# A minibinder on the edge of a chorismate pyruvate-lyase sheet

The binder covers an exposed β-strand and the neighboring N-terminal helix of a probable chorismate pyruvate-lyase from Halomonadaceae. All the complexes here are models, and the binding outcomes are predicted from them rather than measured.

Target sequence: MSAAWWQWVASTDSLTARLIAASERPFRVRLVHQGIERPRRDEALALGLAHTDVAWIREVMLMSGERPWVAARSVAPLDRIGCRRLRTLGERSLGSWLFAQHDLERDPIEVARVSPPGEGLWLRRSRFRHGGIQLLVQECFQREMAEDLGLSPT

Starting binder: MKVIAKEKFNLELKNGSVKTAVVSLEKFKTDDGNVYYRVVVNVDGVSRSVILTEEEFKEIIKKYGFSLEELLEYFYEKNKGIVRYLLEKLENR

Predicted complex (target, then binder):
Amino acid sequence: MSAAWWQWVASTDSLTARLIAASERPFRVRLVHQGIERPRRDEALALGLAHTDVAWIREVMLMSGERPWVAARSVAPLDRIGCRRLRTLGERSLGSWLFAQHDLERDPIEVARVSPPGEGLWLRRSRFRHGGIQLLVQECFQREMAEDLGLSPT
Amino acid sequence: MKVIAKEKFNLELKNGSVKTAVVSLEKFKTDDGNVYYRVVVNVDGVSRSVILTEEEFKEIIKKYGFSLEELLEYFYEKNKGIVRYLLEKLENR
Repeated sequence: MSAAWWQWVASTDSLTARLIAASERPFRVRLVHQGIERPRRDEALALGLAHTDVAWIREVMLMSGERPWVAARSVAPLDRIGCRRLRTLGERSLGSWLFAQHDLERDPIEVARVSPPGEGLWLRRSRFRHGGIQLLVQECFQREMAEDLGLSPT
Repeated sequence: MKVIAKEKFNLELKNGSVKTAVVSLEKFKTDDGNVYYRVVVNVDGVSRSVILTEEEFKEIIKKYGFSLEELLEYFYEKNKGIVRYLLEKLENR
């Protein structure tokens, strides 16, 4: 992983704030999909859910102008007040809300790459905890981001 | 970025083939001076890793009394199943 990718992937501060600072175009959140669905098996394991459990799923594209930079997927168990917060978020930034929370805890960042055929370059996953709320946030950095910022494809 | 430790393991797939898993410990210092560690398992371009702050890394070493080799073996054992699954899924596409 290149030094430039390390800066993006390892950072524990707000990804949204970093994307805004790096984007020469207007930054925005595009809602792709949300609803109550069965999470993937690995997501269920990360959240301590049974295979039959459902969760609130939110998928967005973090955009620099019309260019997709980060595909983000959030998974929250239904049995928490925090799920209601996610449902009402719309196209507002989840990161902006999370990092405004006083007692936010984050597990060590997990990183994955599927080479060579993946459409994204790097996948980052974080489990957040705040006030009894659990939230899994997954971010797939897109090729367009690498191109726009001059990042190595590897 | 600096590779501090590296170990190799044999990963057996469902079809009986054996692939080499490379597990490494990487150290990186960001532009603002923060130090991070990455423990990564890589098999044929499929990788899984975790990024640890310097404090988290030291706590893990202290808690378990790990040598670096033991840390890499522990990480391999925790992640080999997921990596095997992903590799087999790609071969079926």

The binder's strand 4 extends the target's sheet: Ser47, Ser49 and Ile51 form backbone hydrogen bonds with target Arg113, Val111 and Ile109, respectively. Side chains from binder strands 2 and 3 lie over the target helix around Trp6.

## The paired strands

The first variant combines G45D and S47I. Binder Gly45 sits in a loop grazing target Arg113 to Ser115, and Ser47 pairs with the Arg113 backbone. Predicted affinity turns out lower than that of the starting design, which remains the parent. The complex cannot be modeled reliably, so neither mutation can be singled out.

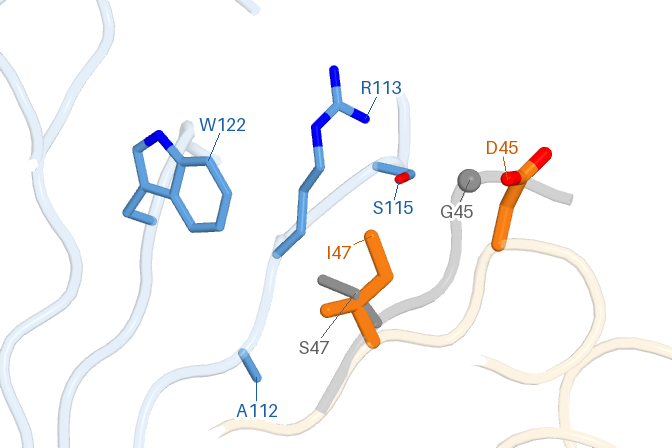
S47I and G45D near target Ala112, Arg113, Ser115 and Trp122, with old side chains gray, new ones orange and target residues blue. In every panel, a dashed line is a polar contact in that particular model; the text goes by what most predictions agree on, which may be fewer bonds.

Next, S47E changes the same serine, alongside N15S in a loop with no steady target contact. With these mutations, computed affinity climbs, and the variant becomes the parent. Glu47 keeps the backbone bond and also rests against target Arg113, while Ser15 still makes no contact. A carboxylate near an arginine is the likelier source of the gain, though the mutations are not tested separately.

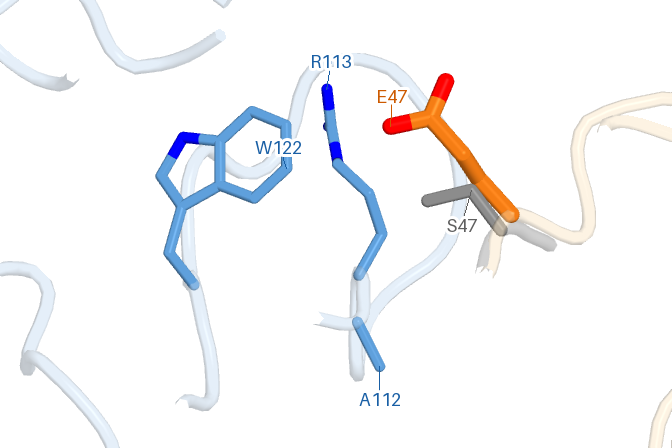
S47E beside target Ala112, Arg113 and Trp122.

## The face of the binder's sheet

R38E and R48H replace two binder arginines. Arg38, on strand 3, lies against target Met1 and Trp6; Arg48, on strand 4, touches target Ala112 and sits near the like charge of Arg125. We'd expect this variant to bind far more weakly than the parent. No dependable pose emerges to show whether the charge reversal or the histidine is responsible.

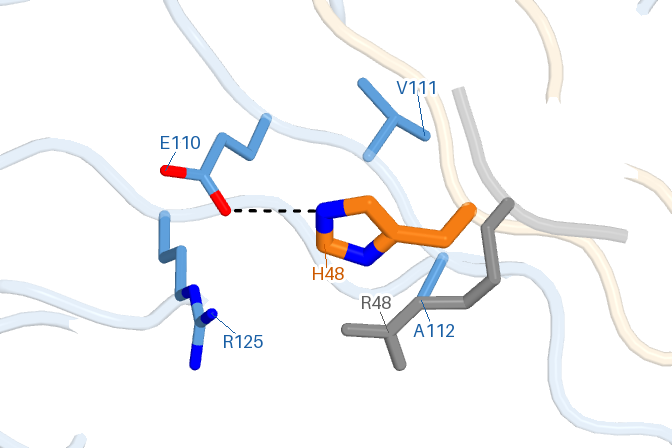
R48H with target Glu110, Val111, Ala112 and Arg125.

R38M replaces the same Arg38, together with D31Q at a loop residue touching target Gln7. The binder bearing both is predicted to hold the target far worse than the parent. Its placement is uncertain. Methionine may fail to stand in for arginine despite its long aliphatic chain, but the loop mutation could equally be the cause.

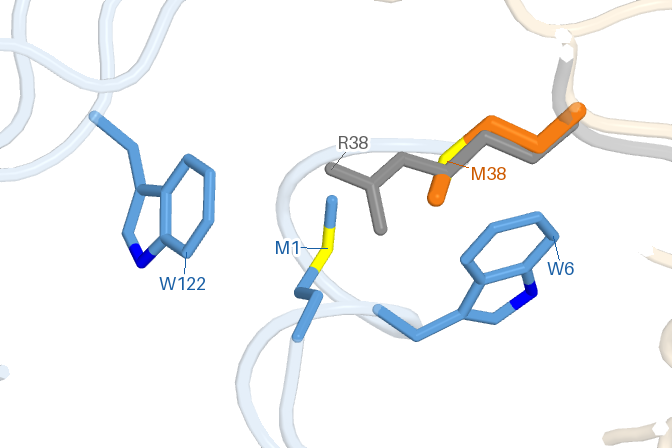
R38M near target Met1, Trp6 and Trp122.

F28L and Y36W resize two aromatics: Phe28 on strand 2 covers target Ala3 and Trp6, and Tyr36 on strand 3 meets Ala10. In silico, this looks like a large downgrade. The model gives no trustworthy contacts, but shrinking one side chain while enlarging its neighbor could spoil the fit against the helix.

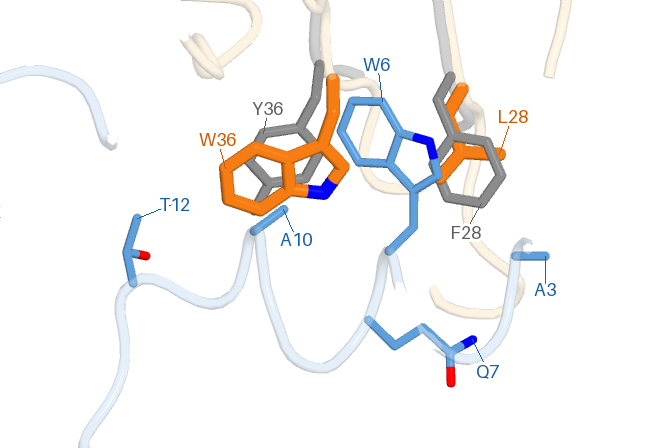
F28L and Y36W with target Ala3, Trp6, Gln7 and Ala10.

Y36F, S49R, V50Y and E56L come together. Binder Tyr36 touches target Ala10, Ser49 hydrogen-bonds to the Val111 backbone, Val50 leans on Pro108, and Glu56 in helix 1 grazes Arg106 and Pro108. Next to the parent, this variant is modeled to bind far worse. It finds no reliable pose, perhaps because two bulky side chains crowd the paired strands.

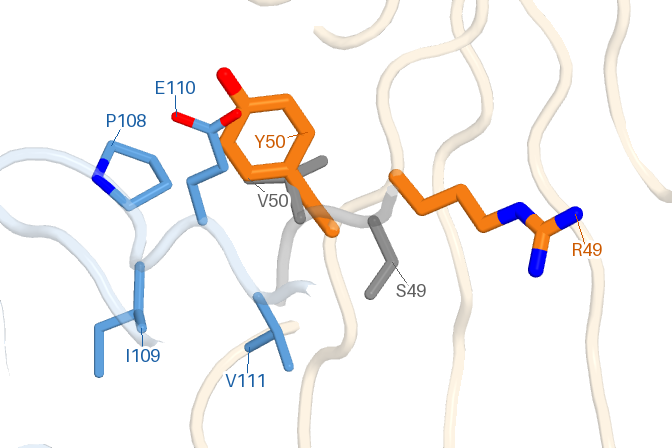
S49R and V50Y along target Pro108 to Val111.

R38Q and I51L alter two residues that share target Trp6. Besides its backbone bond, binder Ile51 also nestles against target Val9, Ala10 and Val111. Predicted affinity turns out far lower, with no well-defined complex. Leucine lacks the β-branching that suits a strand, but every Arg38 replacement so far also accompanies a large loss, so either could be responsible.

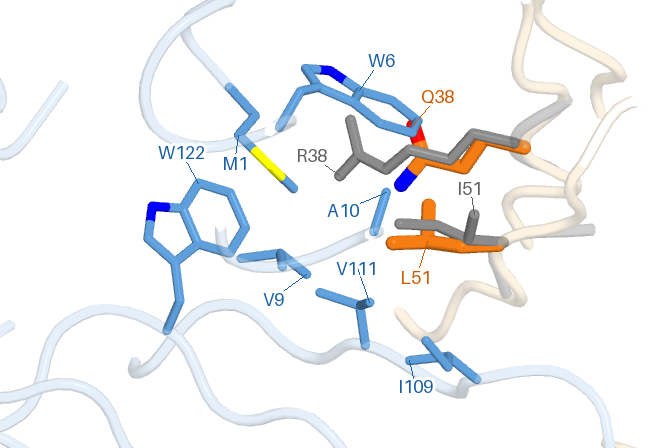
I51L and R38Q among target Met1, Trp6, Val9, Ala10 and Val111.

## Strand 4 and helix 2

The next variant carries T30S, R48F, L68Y and G81I. Binder Thr30, on strand 2, touches target Gln7, and Arg48 lies by Ala112 and Arg125; Leu68 and Gly81, in helix 2, make no steady contact. With these mutations, computed affinity climbs sharply, and all four pass into the new parent.

The binder shifts on the target. Ser30 touches and hydrogen-bonds to target Trp6, Phe48 lies against Glu110, and Ile81 reaches a helical patch of Arg41, Asp42 and Leu45. Tyr68 makes no steady contact. Binder Ile82 and Tyr85 now meet target Asp42 and Arg40, respectively. On the sheet, Tyr36 moves from target Ala10 to Trp6, while Phe28 leaves Ala3 and Arg38 leaves Trp6. The gain plausibly comes from bringing helix 2 against this patch and relieving repulsion with target Arg125, though no single mutation is isolated.

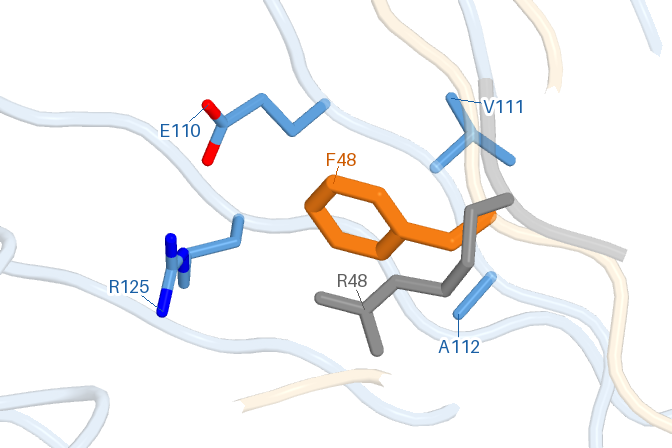
R48F with target Glu110, Val111, Ala112 and Arg125.

F28Y, G45D, E47I and I81G follow. In the parent, Phe28 touches target Trp6, Gly45 skims Arg113 to Ser115, Glu47 pairs with Arg113, and Ile81 sits on the helical patch. We'd expect far weaker binding than the parent's. The first three positions keep their contacts, and Ile47 even adds packing against Arg113, but Gly81 loses the patch. Binder Ser30 also leaves target Trp6, and Val50 leaves Pro108. Losing the Ile81 side chain is the simplest explanation, though not the only one.

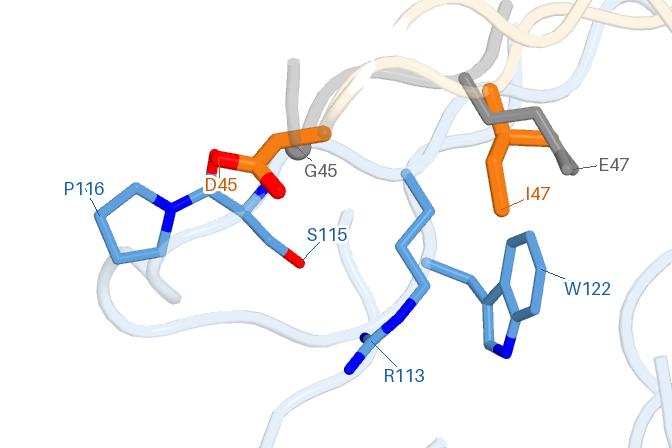
E47I and G45D near target Arg113, Ser115, Pro116 and Trp122.

D31V, E47Q, F48Y and S49R mostly rework strand 4. Binder Glu47 and Ser49 pair with target Arg113 and Val111, Phe48 covers Glu110, and Asp31 now only brushes Ala3. This binder is predicted to stick far worse than the parent, and it cannot be placed with confidence. Both variants containing S49R behave this way, suggesting that arginine fits poorly in the middle of the pairing.

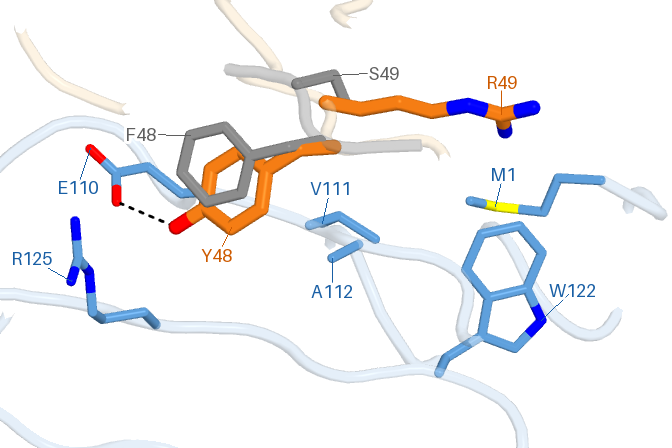
S49R and F48Y with target Glu110, Val111, Trp122 and Arg125.

## The flanking loops and helices

D31E and R38N change apparently peripheral residues: Asp31 just reaches target Ala3, and Arg38 has no steady contact in this parent. By computation, the pair is a large downgrade. Glu31 still grazes Ala3 and Asn38 makes no contact, but binder Ser30 loses its hydrogen bond to target Trp6, and Val50 comes off Pro108. The mutated residues' own contacts don't explain the result; the effect may be indirect.

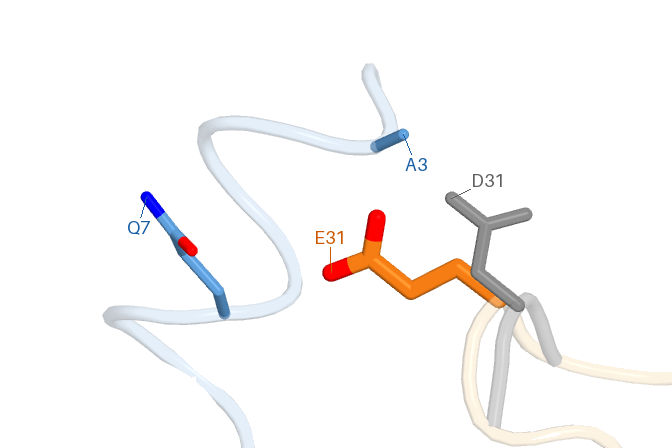
D31E near target Ala3 and Gln7.

G45D is now paired with Y85L. Binder Gly45 lies lightly by target Arg113 to Ser115, and Tyr85 rests on Arg40. Compared with the parent, the variant is modeled to bind worse. Asp45 gains nothing, while Leu85 moves onto target Arg41 and Asp42, which Ile81 gives up; binder Val50 also loses Glu110. The leucine may disturb how helix 2 sits, although Asp45 accompanies a loss every time it appears.

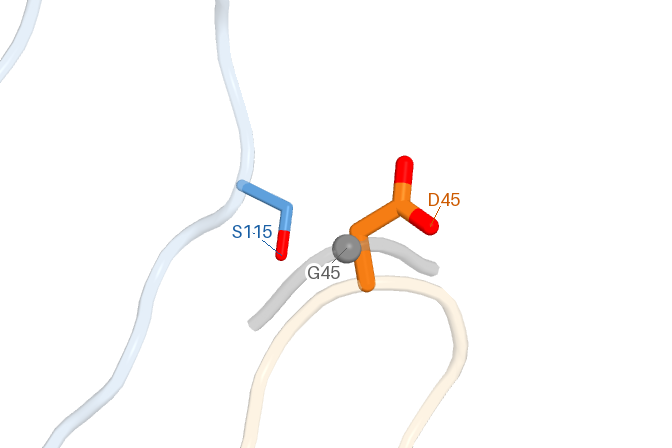
G45D beside target Ser115.

V46I, E56D, K78R and L86I are all conservative. Binder Val46 grazes target Arg113, Glu56 grazes Pro108, Lys78 has no steady contact, and Leu86 in helix 2 presses on Val114. Predicted affinity turns out far lower. Without a reliable pose the cause is unclear, though a β-branched residue at position 86 could suit both the helix and its contact less well.

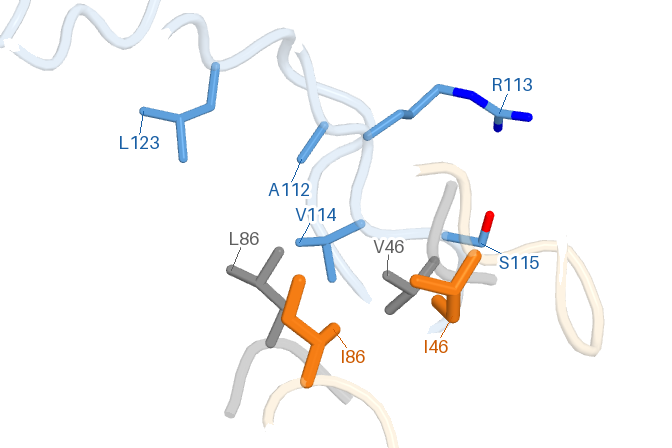
V46I and L86I near target Arg113, Val114 and Leu123.

D31E and Y85L are then combined, changing the residues that brush target Ala3 and cover Arg40. Here computed affinity drops steeply. Glu31 gains a hydrogen bond to target Gln7, and Leu85 again meets Arg41 and Asp42. However, binder Ser30 leaves Trp6, Val50 leaves Glu110, and Lys89 approaches the like charge of target Arg40. The new bond apparently cannot make up for these changes.

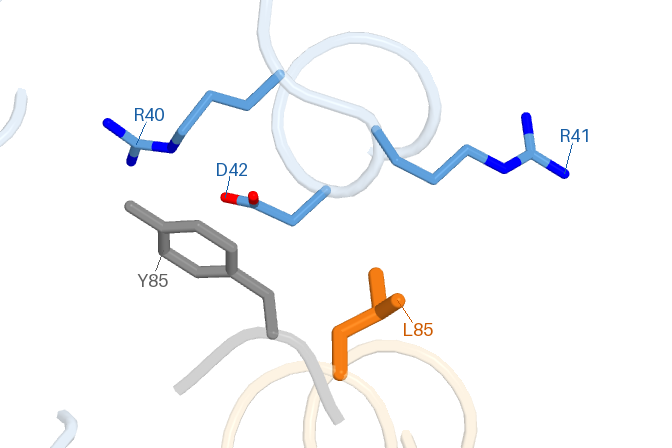
Y85L with target Arg40, Arg41 and Asp42.

S30N, E56Y, I81K and L86P span the interface. Binder Ser30 bonds to target Trp6, Glu56 skims Pro108, Ile81 occupies the helical patch, and Leu86 touches Val114. We'd expect binding far weaker than the parent's. Asn30 and Pro86 keep those contacts and Tyr56 settles on Pro108, but Lys81 loses the patch. Binder Ile82 leaves target Asp42, and Val50 leaves Pro108 and Glu110. Lysine may be unwelcome near target Arg41, and proline probably strains helix 2.

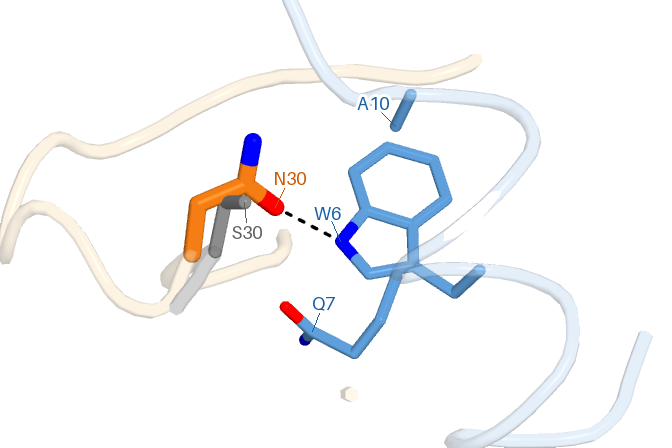
S30N near target Trp6, Gln7 and Ala10, with the old binder laid onto the new pose.

Y36L, E54D, E73A and Y85W replace the tyrosines on target Trp6 and Arg40, plus two helical glutamates without steady contacts. The resulting binder is predicted to hold the target far worse than the parent. Leu36 still meets Trp6, but Trp85 only grazes Asp42. Binder Ile81 loses target Arg41, and Ser30 loses Trp6. Like leucine, tryptophan at position 85 gives up the Arg40 contact, which may contribute to the loss.

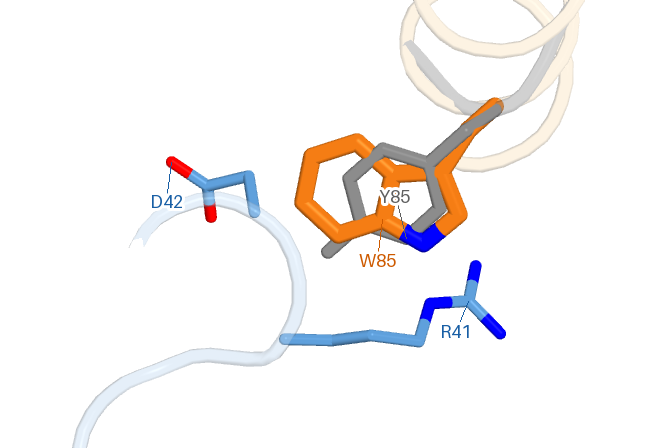
Y85W near target Arg41 and Asp42, with the old binder laid onto the new pose.

## The interface as a whole

The best design carries N15S, T30S, S47E, R48F, L68Y and G81I. Its interface is modeled confidently, and it is predicted to bind far better than the start.

Final binder: MKVIAKEKFNLELKSGSVKTAVVSLEKFKSDDGNVYYRVVVNVDGVEFSVILTEEEFKEIIKKYGFSYEELLEYFYEKNKIIVRYLLEKLENR

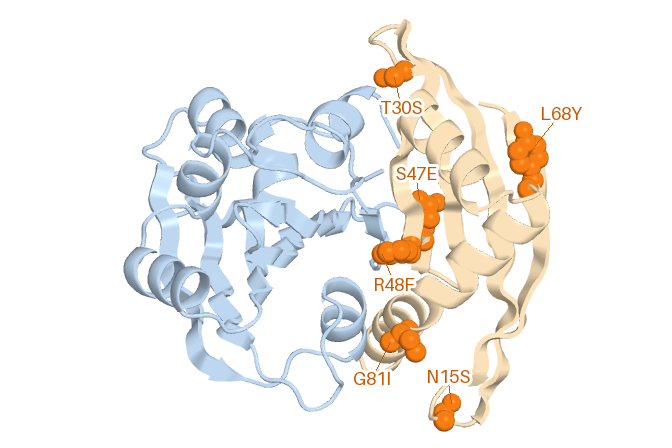
The final complex, with the target pale blue, the binder pale orange and side chains that differ from the start as orange spheres.

The predictions favor a binder that pairs with the target's exposed strand and holds the helical surfaces beside it. Along strand 4, that means glutamate at 47 by target Arg113, an uncharged phenylalanine at 48, a small serine at 49, and aliphatic residues at 50 to 52 against target Pro108, Val111 and Trp6. Binder Phe28, Tyr36 and a hydrogen-bonding Ser30 gather around that tryptophan. On helix 2, Ile81 and Ile82 cover the patch around target Asp42, Tyr85 lies on Arg40, and Leu86 meets Val114.

The predictions disfavor arginine at binder position 49, glycine or lysine at 81, aspartate at 45, and positive charge near the target's arginines. Variants replacing binder Tyr85 or Leu86 also fare poorly, as do those replacing Asp31 or Arg38, although these last two make little contact in the final model. Because every variant carries several mutations, each of these preferences is an inference.